Side-chain chemistry of a minibinder against centrin

The target, a putative centrin, has a surface that mixes nonpolar side chains with charged ones, many of them acidic. This poses a chemical problem: covering nonpolar surface is favorable, but taking water away from a nearby charge is costly unless that charge finds a partner. Here a helical, 72-residue minibinder was varied against it, with each round of swaps made on the best design so far. All structures and binding effects below are model predictions, not experimental findings.

Target sequence: MSARKPAARTSARRQGRPRVELTEDQRLEIKEAFDIFDSDKSGSIDKHELRVAMRAMGFDVSKNEILEIMENKDPDNTGSINFQAFQEVVGDKMAQRDPIEEIRKAFALFDDDHTGKISIKNLRRVARELGEAMTDDELQAMIDEFDTDKDGYISEAEFIAIMDPTQSV

Starting binder: GLERLREAVRAIKTYKQLDRVMRLYYRMYMRALRSGELEDPEIQREFDEIYADLERLFRYFRLLQKVLELLS

Folding the sequences together gives this model.
């Protein structure tokens, strides 16, 4: 005899998250992205430009999410949003980011052979791709600086500790 | 003094620590420049040695940070 499943709940409480104020660097990043897509310098971007701008900043927004944003931020149905509205939308997305998840994505880009560690070969590849002129001696010194257990690699845990922005100094 | 700055540089293990120590270095360098202390070649040499260590570490963290910026 199976237990009766309770009825589904669809009641949504308004999500009350603590809002972290944007840093000056974040405000500049948002401004630069907006300006790229505000090509006629009207002070506004349309919904297509909004989607492209948000994807360029690393936010994978759906067409339905864009429609919701436009409904909330363009109540007069002009077809566009101004910089203030763009900053509010992107600022909310940035506050939702998990900085550890972004660091894990960066680690995975280094660890393209999926060993769970960053090797000198991984560093060499990435340095070349980014146009950084680093010798093998410099790359080895980089590993030595961060490699606390002296195994010749940088583990994911070590990489997270190195890059975590929430760490106390 | 400069001995405390050297110790802070040797203790850098995170990007946040590098940023803090770089700001400290710059402040101390500008004070020494404005006071004329850098006219002593020994003091200038000490600042140059500390800067070389910071520059090496900055290049390491810059590579890592560029990857984060590319993905964000």
């Amino acid at each position: 005899m199976s237990a009766r499943k309770p009825a589904a709940r669809t009641s949504a409480r308004r999500q009350g998250r603590p809002r972290v104020e944007l840093t000056e660097d974040q405000r500049l990043e948002i401004k630069e992205a907006f300006d790229i897509f505000d090509s006629d310098k009207s002070g506004s971007i349309d919904k297509h430009e909004l989607r492209v701008a948000m994807r360029a900043m690393g936010f994978d927004v759906s067409k339905n999410e864009i429609l919701e944003i436009m409904e909330n931020k363009d109540p007069d149905n002009t077809g566009s949003i101004n910089f203030q509205a763009f900053q509010e939308v992107v600022g909310d997305k940035m506050a939702q980011r998990d900085p550890i998840e972004e660091i894990r994505k960066a680690f995975a880009l280094f660890d393209d052979d999926h060993t769970g560690k960053i090797s000198i070969k991984n560093l060499r590849r990435v340095a070349r791709e980014l146009g950084e002129a680093m010798t093998d001696d410099e790359l080895q010194a980089m590993i030595d600086e961060f490699d606390t257990d002296k195994d010749g690699y940088i583990s994911e845990a070590e990489f997270i500790a190195i890059m975590d922005p929430t760490q106390s100094v | 003094g400069l001995e405390r700055l050297r110790e802070a540089v040797r203790a850098i293990k995170t990007y946040k620590q590098l940023d803090r120590v770089m700001r400290l270095y710059y402040r101390m360098y500008m004070r020494a420049l404005r006071s004329g202390e850098l006219e002593d070649p020994e003091i200038q040499r000490e600042f140059d040695e500390i800067y070389a260590d910071l520059e090496r570490l900055f290049r390491y963290f810059r590579l890592l940070q560029k990857v984060l910026e590319l993905l964000s």

Round 1. The R56H variant was predicted to be a weaker binder than the starting design. The swap replaced a long, positive side chain in the binder's third helix with a shorter, mostly neutral ring. Neither design could be placed reliably on the target, so no contact explained the loss.

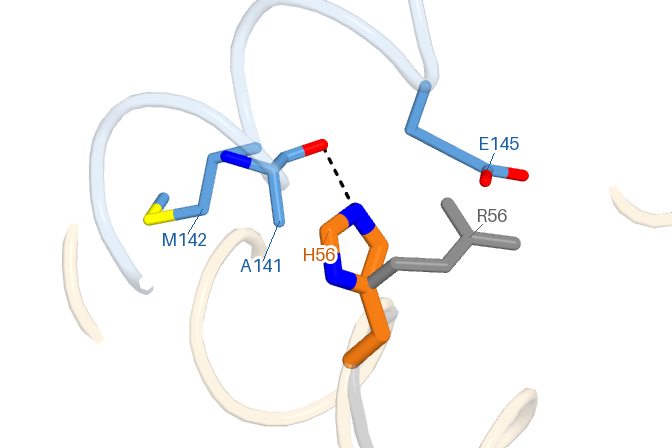
R56H beside target Ala141, Met142 and Glu145, with the old side chain gray, the new one orange and target residues blue. Dashes in these pictures mark polar contacts in a single prediction; a bond that most other predictions lack is treated as absent in the text.

Round 2. The R59L substitution reduced predicted affinity for the target. A charge on the third helix gave way to a nonpolar group, but the binding geometry remained uncertain, and arginine was retained.

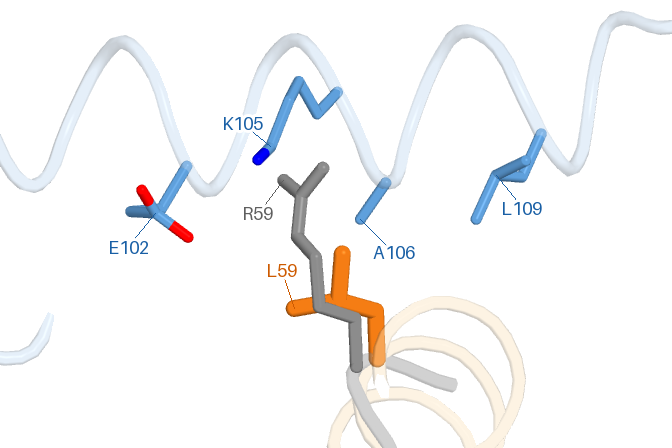
R59L with target Glu102, Lys105, Ala106 and Leu109.

Round 3. According to the prediction, R20W made the binder about as good at holding the target as before. A large aromatic ring in place of arginine on the second helix still gave no well-defined complex, and the swap was not kept.

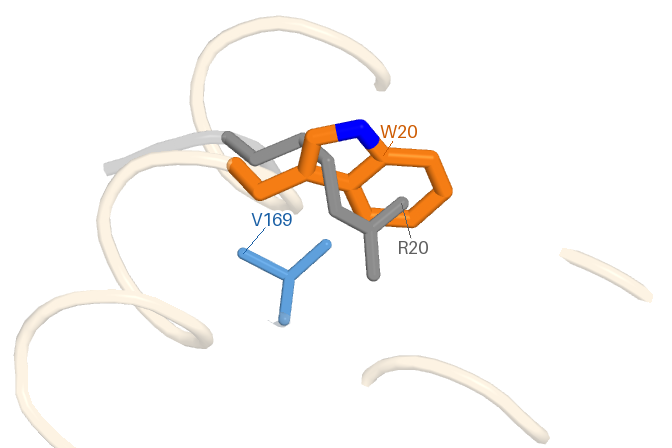
R20W with target Val169.

Round 4. Applied to the starting design, L68F was predicted to be detrimental to binding. This position, late in the third helix, stayed nonpolar but grew bulkier. Size may have been the trouble, though no dependable structure showed it.

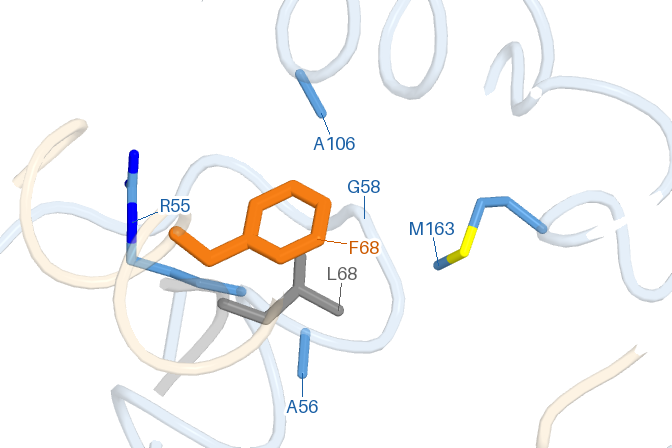
L68F with target Arg55, Ala56, Gly58, Ala106 and Met163.

Round 5. Owing to L68R/S72H, the modelled complex weakened. The same leucine became charged, and the binder's terminal serine became histidine. With the placement still unresolved, neither swap could be singled out.

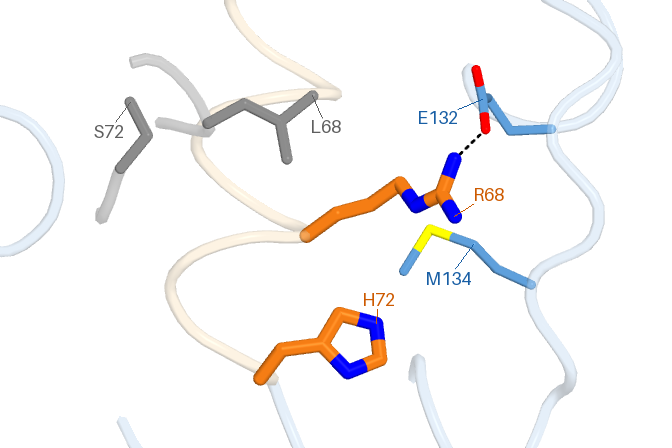
L68R/S72H with target Glu132 and Met134.

Round 6. The R59N variant was computed to bind more weakly than the start, again without trustworthy contacts. Both a nonpolar and a neutral polar replacement had now fared worse, suggesting that arginine's charge or reach mattered here.

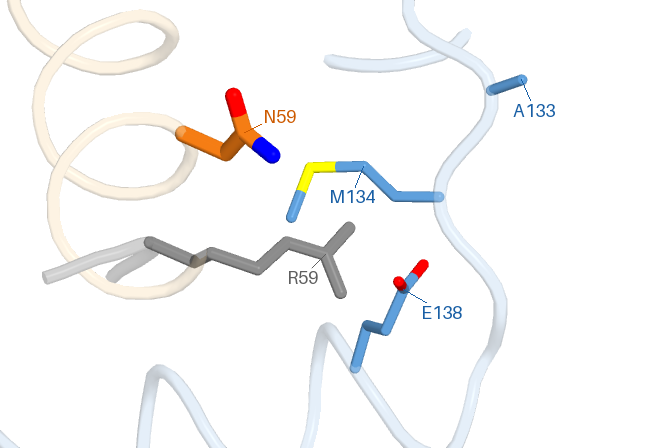
R59N with target Ala133, Met134 and Glu138.

Round 7. The L64E/L68I double substitution lowered predicted affinity, so the starting design remained the best design so far. One third-helix leucine became acidic and another became its isomer. Adding a charge was the more drastic change, but there was no reliable interface from which to assign blame.

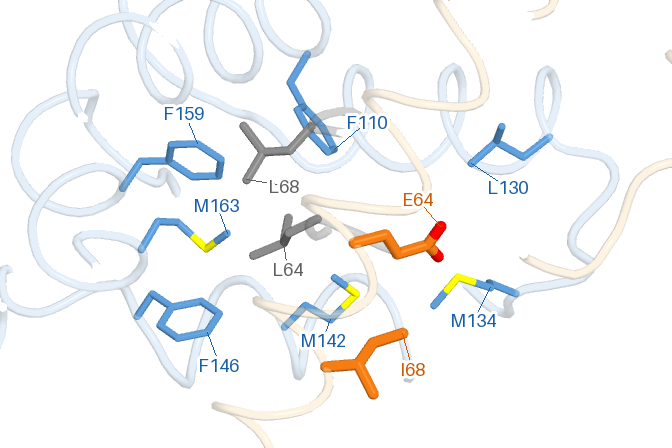
L64E/L68I with target Phe110, Met142, Phe146, Phe159 and Met163.

Round 8. According to the prediction, L71V made the binder better at holding the target, and it was carried forward. The complex now had a well-defined geometry, with binder Val71, at the end of the third helix, resting against target Glu102, Lys105, Ala106 and Leu109. Leucine's contacts were unknown, but a shorter side chain may have let the helix settle closer.

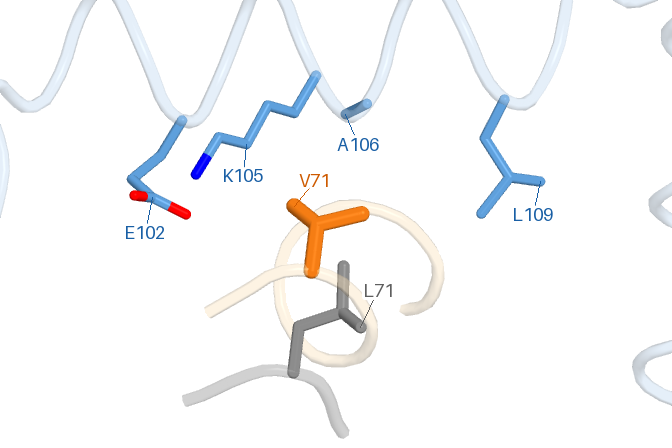
L71V with target Glu102, Lys105, Ala106 and Leu109.

Round 9. Applied to this new design, L68I was predicted to benefit binding, and it too was kept. Binder Leu68 had lain against target Glu102 and Ile103, whereas isoleucine met a wholly nonpolar set: Ile103, Ala106, Phe159 and Met163. Binder Phe61 and Gln65 also gained contact with target Met163. Isoleucine matches leucine in size but branches nearer the backbone, so the gain probably came from shape. This cast suspicion on L64E in round 7, although that variant also lacked Val71.

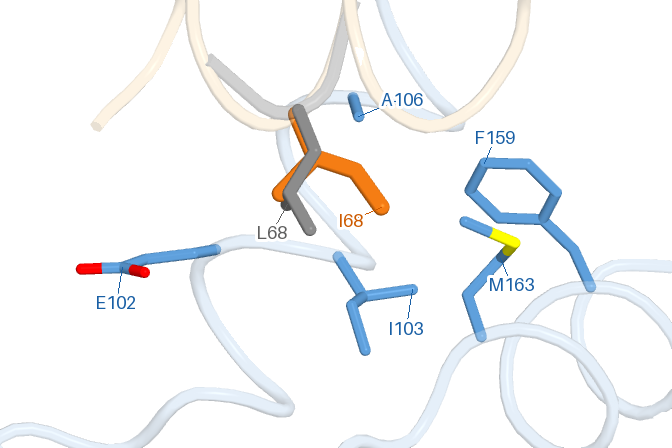
L68I with target Glu102, Ile103, Ala106, Phe159 and Met163.

Round 10. With Y15F/S72N, the predicted complex weakened, and both swaps were dropped. Binder Phe15, on the second helix, preserved tyrosine's backbone hydrogen bond with target Ile162 and its packing against Met163. At the binder's terminus, Ser72 had rested on target Glu102, while asparagine only grazed it and Arg97. Binder Thr14 also stopped packing against target Gln167. Either the missing tyrosine hydroxyl or the looser terminus could have been responsible.

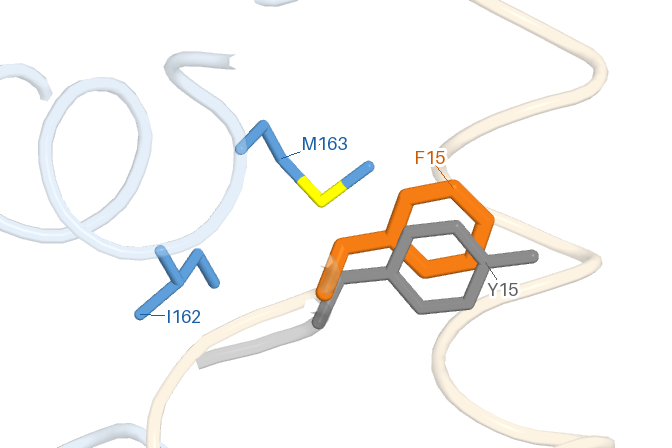
Y15F with target Ile162 and Met163.

Round 11. The R59D variant was predicted to be a weaker binder than the best design so far. Binder Arg59 had formed a salt bridge with target Glu138 and a hydrogen bond to the backbone of Ala133. Aspartate made no lasting contact, and binder Leu63 lost touch with target Glu132. Like leucine and asparagine earlier, aspartate offered neither a positive charge nor arginine's length, a plausible common reason for these losses.

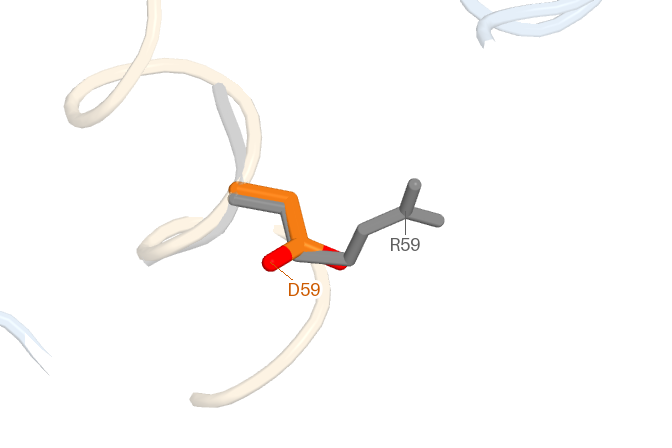
R59D, with no target residue near enough to be drawn.

Round 12. The K16F substitution greatly reduced predicted affinity. Binder Lys16, early in the second helix, had hydrogen-bonded to the backbone of target Pro165 and lain along Gln167 and Val169 in the target's tail. Phenylalanine met only target Ser168, and the binder shifted: its Thr14, Arg20 and Ile68 lost their packing against target Gln167, Val169 and Ile103, respectively. A rigid ring with no hydrogen-bond donor seemed poorly suited to holding this tail.

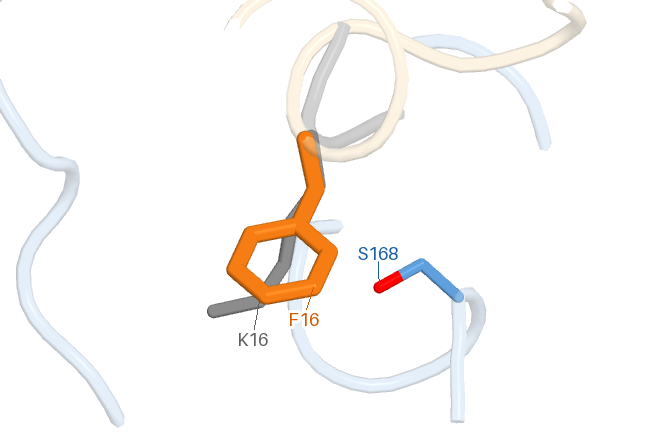
K16F with target Ser168.

Round 13. According to the prediction, Q17V made the binder much worse at holding the target. Binder Gln17 had merely brushed target Val169, and valine made no steady contact. Packing between binder Thr14 and target Gln167 was lost as well. These small changes did not explain so large an effect, though valine's low helix propensity may have disturbed the start of the second helix.

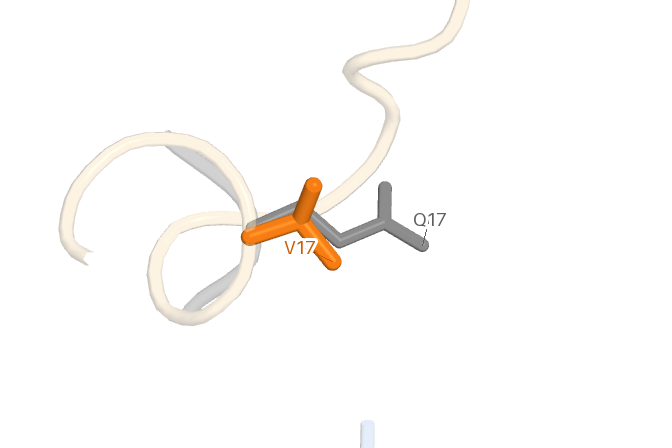
Q17V, with no target residue close enough to appear.

Round 14. Applied together, T14A/Q65I were predicted to be severely detrimental to binding, and the binder could no longer be placed reliably. Its Thr14, in the loop before the second helix, had touched target Ile162 and Gln167, hydrogen-bonding to the latter. Its Gln65, on the third helix, had leaned on target Met163. Threonine can also cap a helix, which alanine cannot, but the two swaps' effects could not be separated.

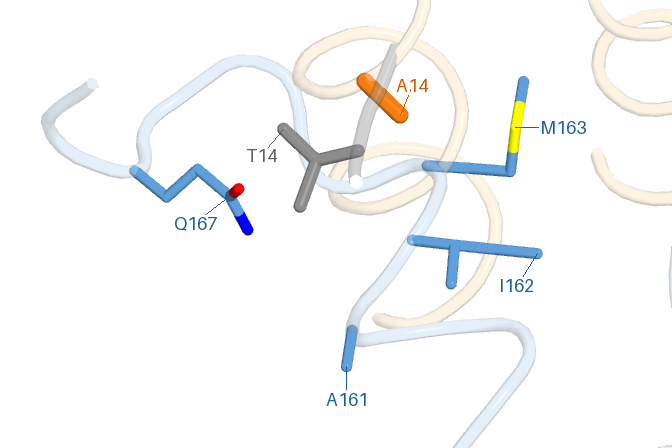
T14A with target Ala161, Ile162, Met163 and Gln167.

Round 15. Owing to T14M/L64M, the modelled complex weakened greatly. Binder Met14 lacked threonine's hydrogen bond and only skimmed target Ala161 and Ile162. Binder Leu64 had sat among target Phe110, Met142, Phe146, Phe159, Ile162 and Met163, and methionine kept all but Phe110. The binder also moved, separating its Arg20, Gln65 and Val71 from target Val169, Met163 and Leu109, respectively. Both rounds that replaced Thr14 fared badly, which suggested its importance without isolating it.

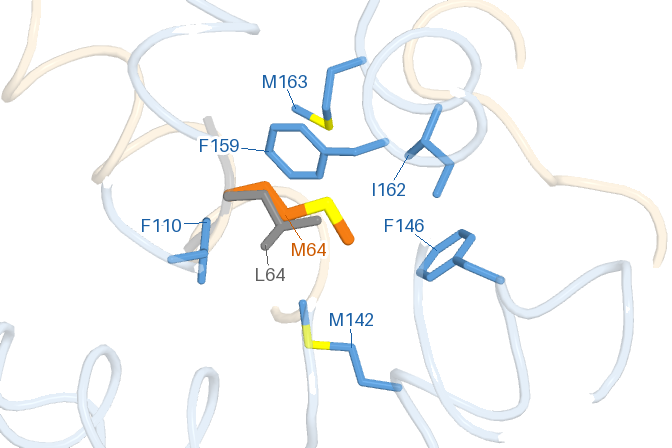
L64M with target Phe110, Met142, Phe146, Phe159, Ile162 and Met163.

Round 16. The D19R/L64F variant was predicted to be a far stronger binder than the best design so far, and both swaps were kept. Binder Asp19, on the second helix, had made no steady contact, whereas arginine formed a salt bridge with target Glu29 and lay against Met57 and Gly58. Binder Phe64 kept the same nonpolar neighbors as leucine, perhaps filling their aromatic-rich pocket more fully. Elsewhere, binder Lys16 gained a salt bridge with target Asp25, while binder Tyr15 and Met22 reached target Gly58 and Arg55, respectively. Binder Gln65 lost contact with target Met163, as did binder Val71 with target Leu109. The charge reversal, the larger ring or both could have produced the gain.

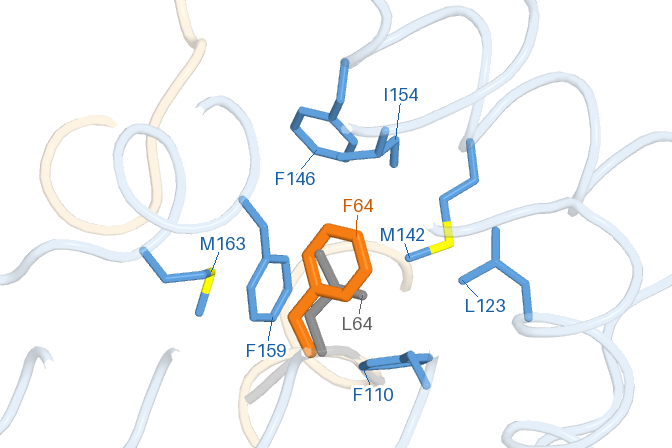
L64F with target Phe110, Leu123, Met142, Phe146, Ile154, Phe159 and Met163.

The best design overall carried D19R/L64F/L68I/V71 in place of the original residues, the last from L71V, and was predicted to bind far better than the start, through a well-defined interface.

Final binder: GLERLREAVRAIKTYKQLRRVMRLYYRMYMRALRSGELEDPEIQREFDEIYADLERLFRYFRLFQKVIELVS

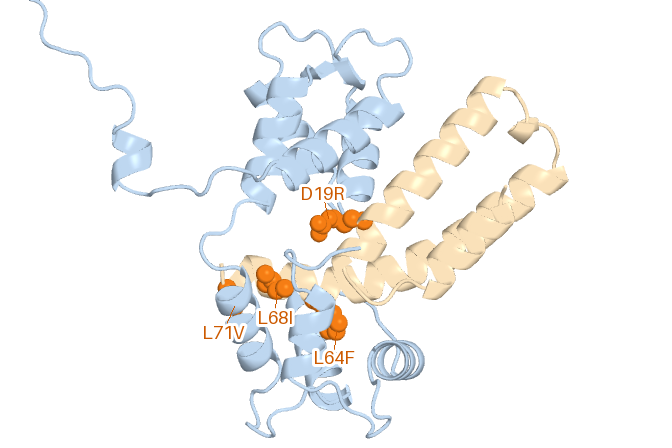
The whole final complex, with the target pale blue, the binder pale orange and the side chains that differ from the start as orange spheres.

Against this target, the predictions favored a closely fitted nonpolar face on the binder's third helix. Aromatic Tyr60, Phe61 and Phe64 covered the region around target Met142, Phe146 and Met163, while branched Val67, Ile68 and Val71 gathered around target Ala106. On the binder's second helix, Tyr26 and Met30 covered target Phe37.

Around this core, the predictions favored long, positive side chains facing the target's acids. Binder Lys16, Arg19, Arg23 and Arg27 engaged the target's Asp25, Glu29 and Glu32, and binder Arg56, Arg59, Arg62 and Lys66 paired with target Glu145, Glu138, Asp60 and Glu132. They also favored keeping the binder's polar stretch from Thr14 to Gln17 intact beside the target's tail. The changes to avoid were removing the binder's positive charge at 16, 56 or 59, putting valine at 17 and enlarging 68 to phenylalanine. Paired swaps argued, less certainly, against replacing Thr14 or placing a charge at 64 or 68.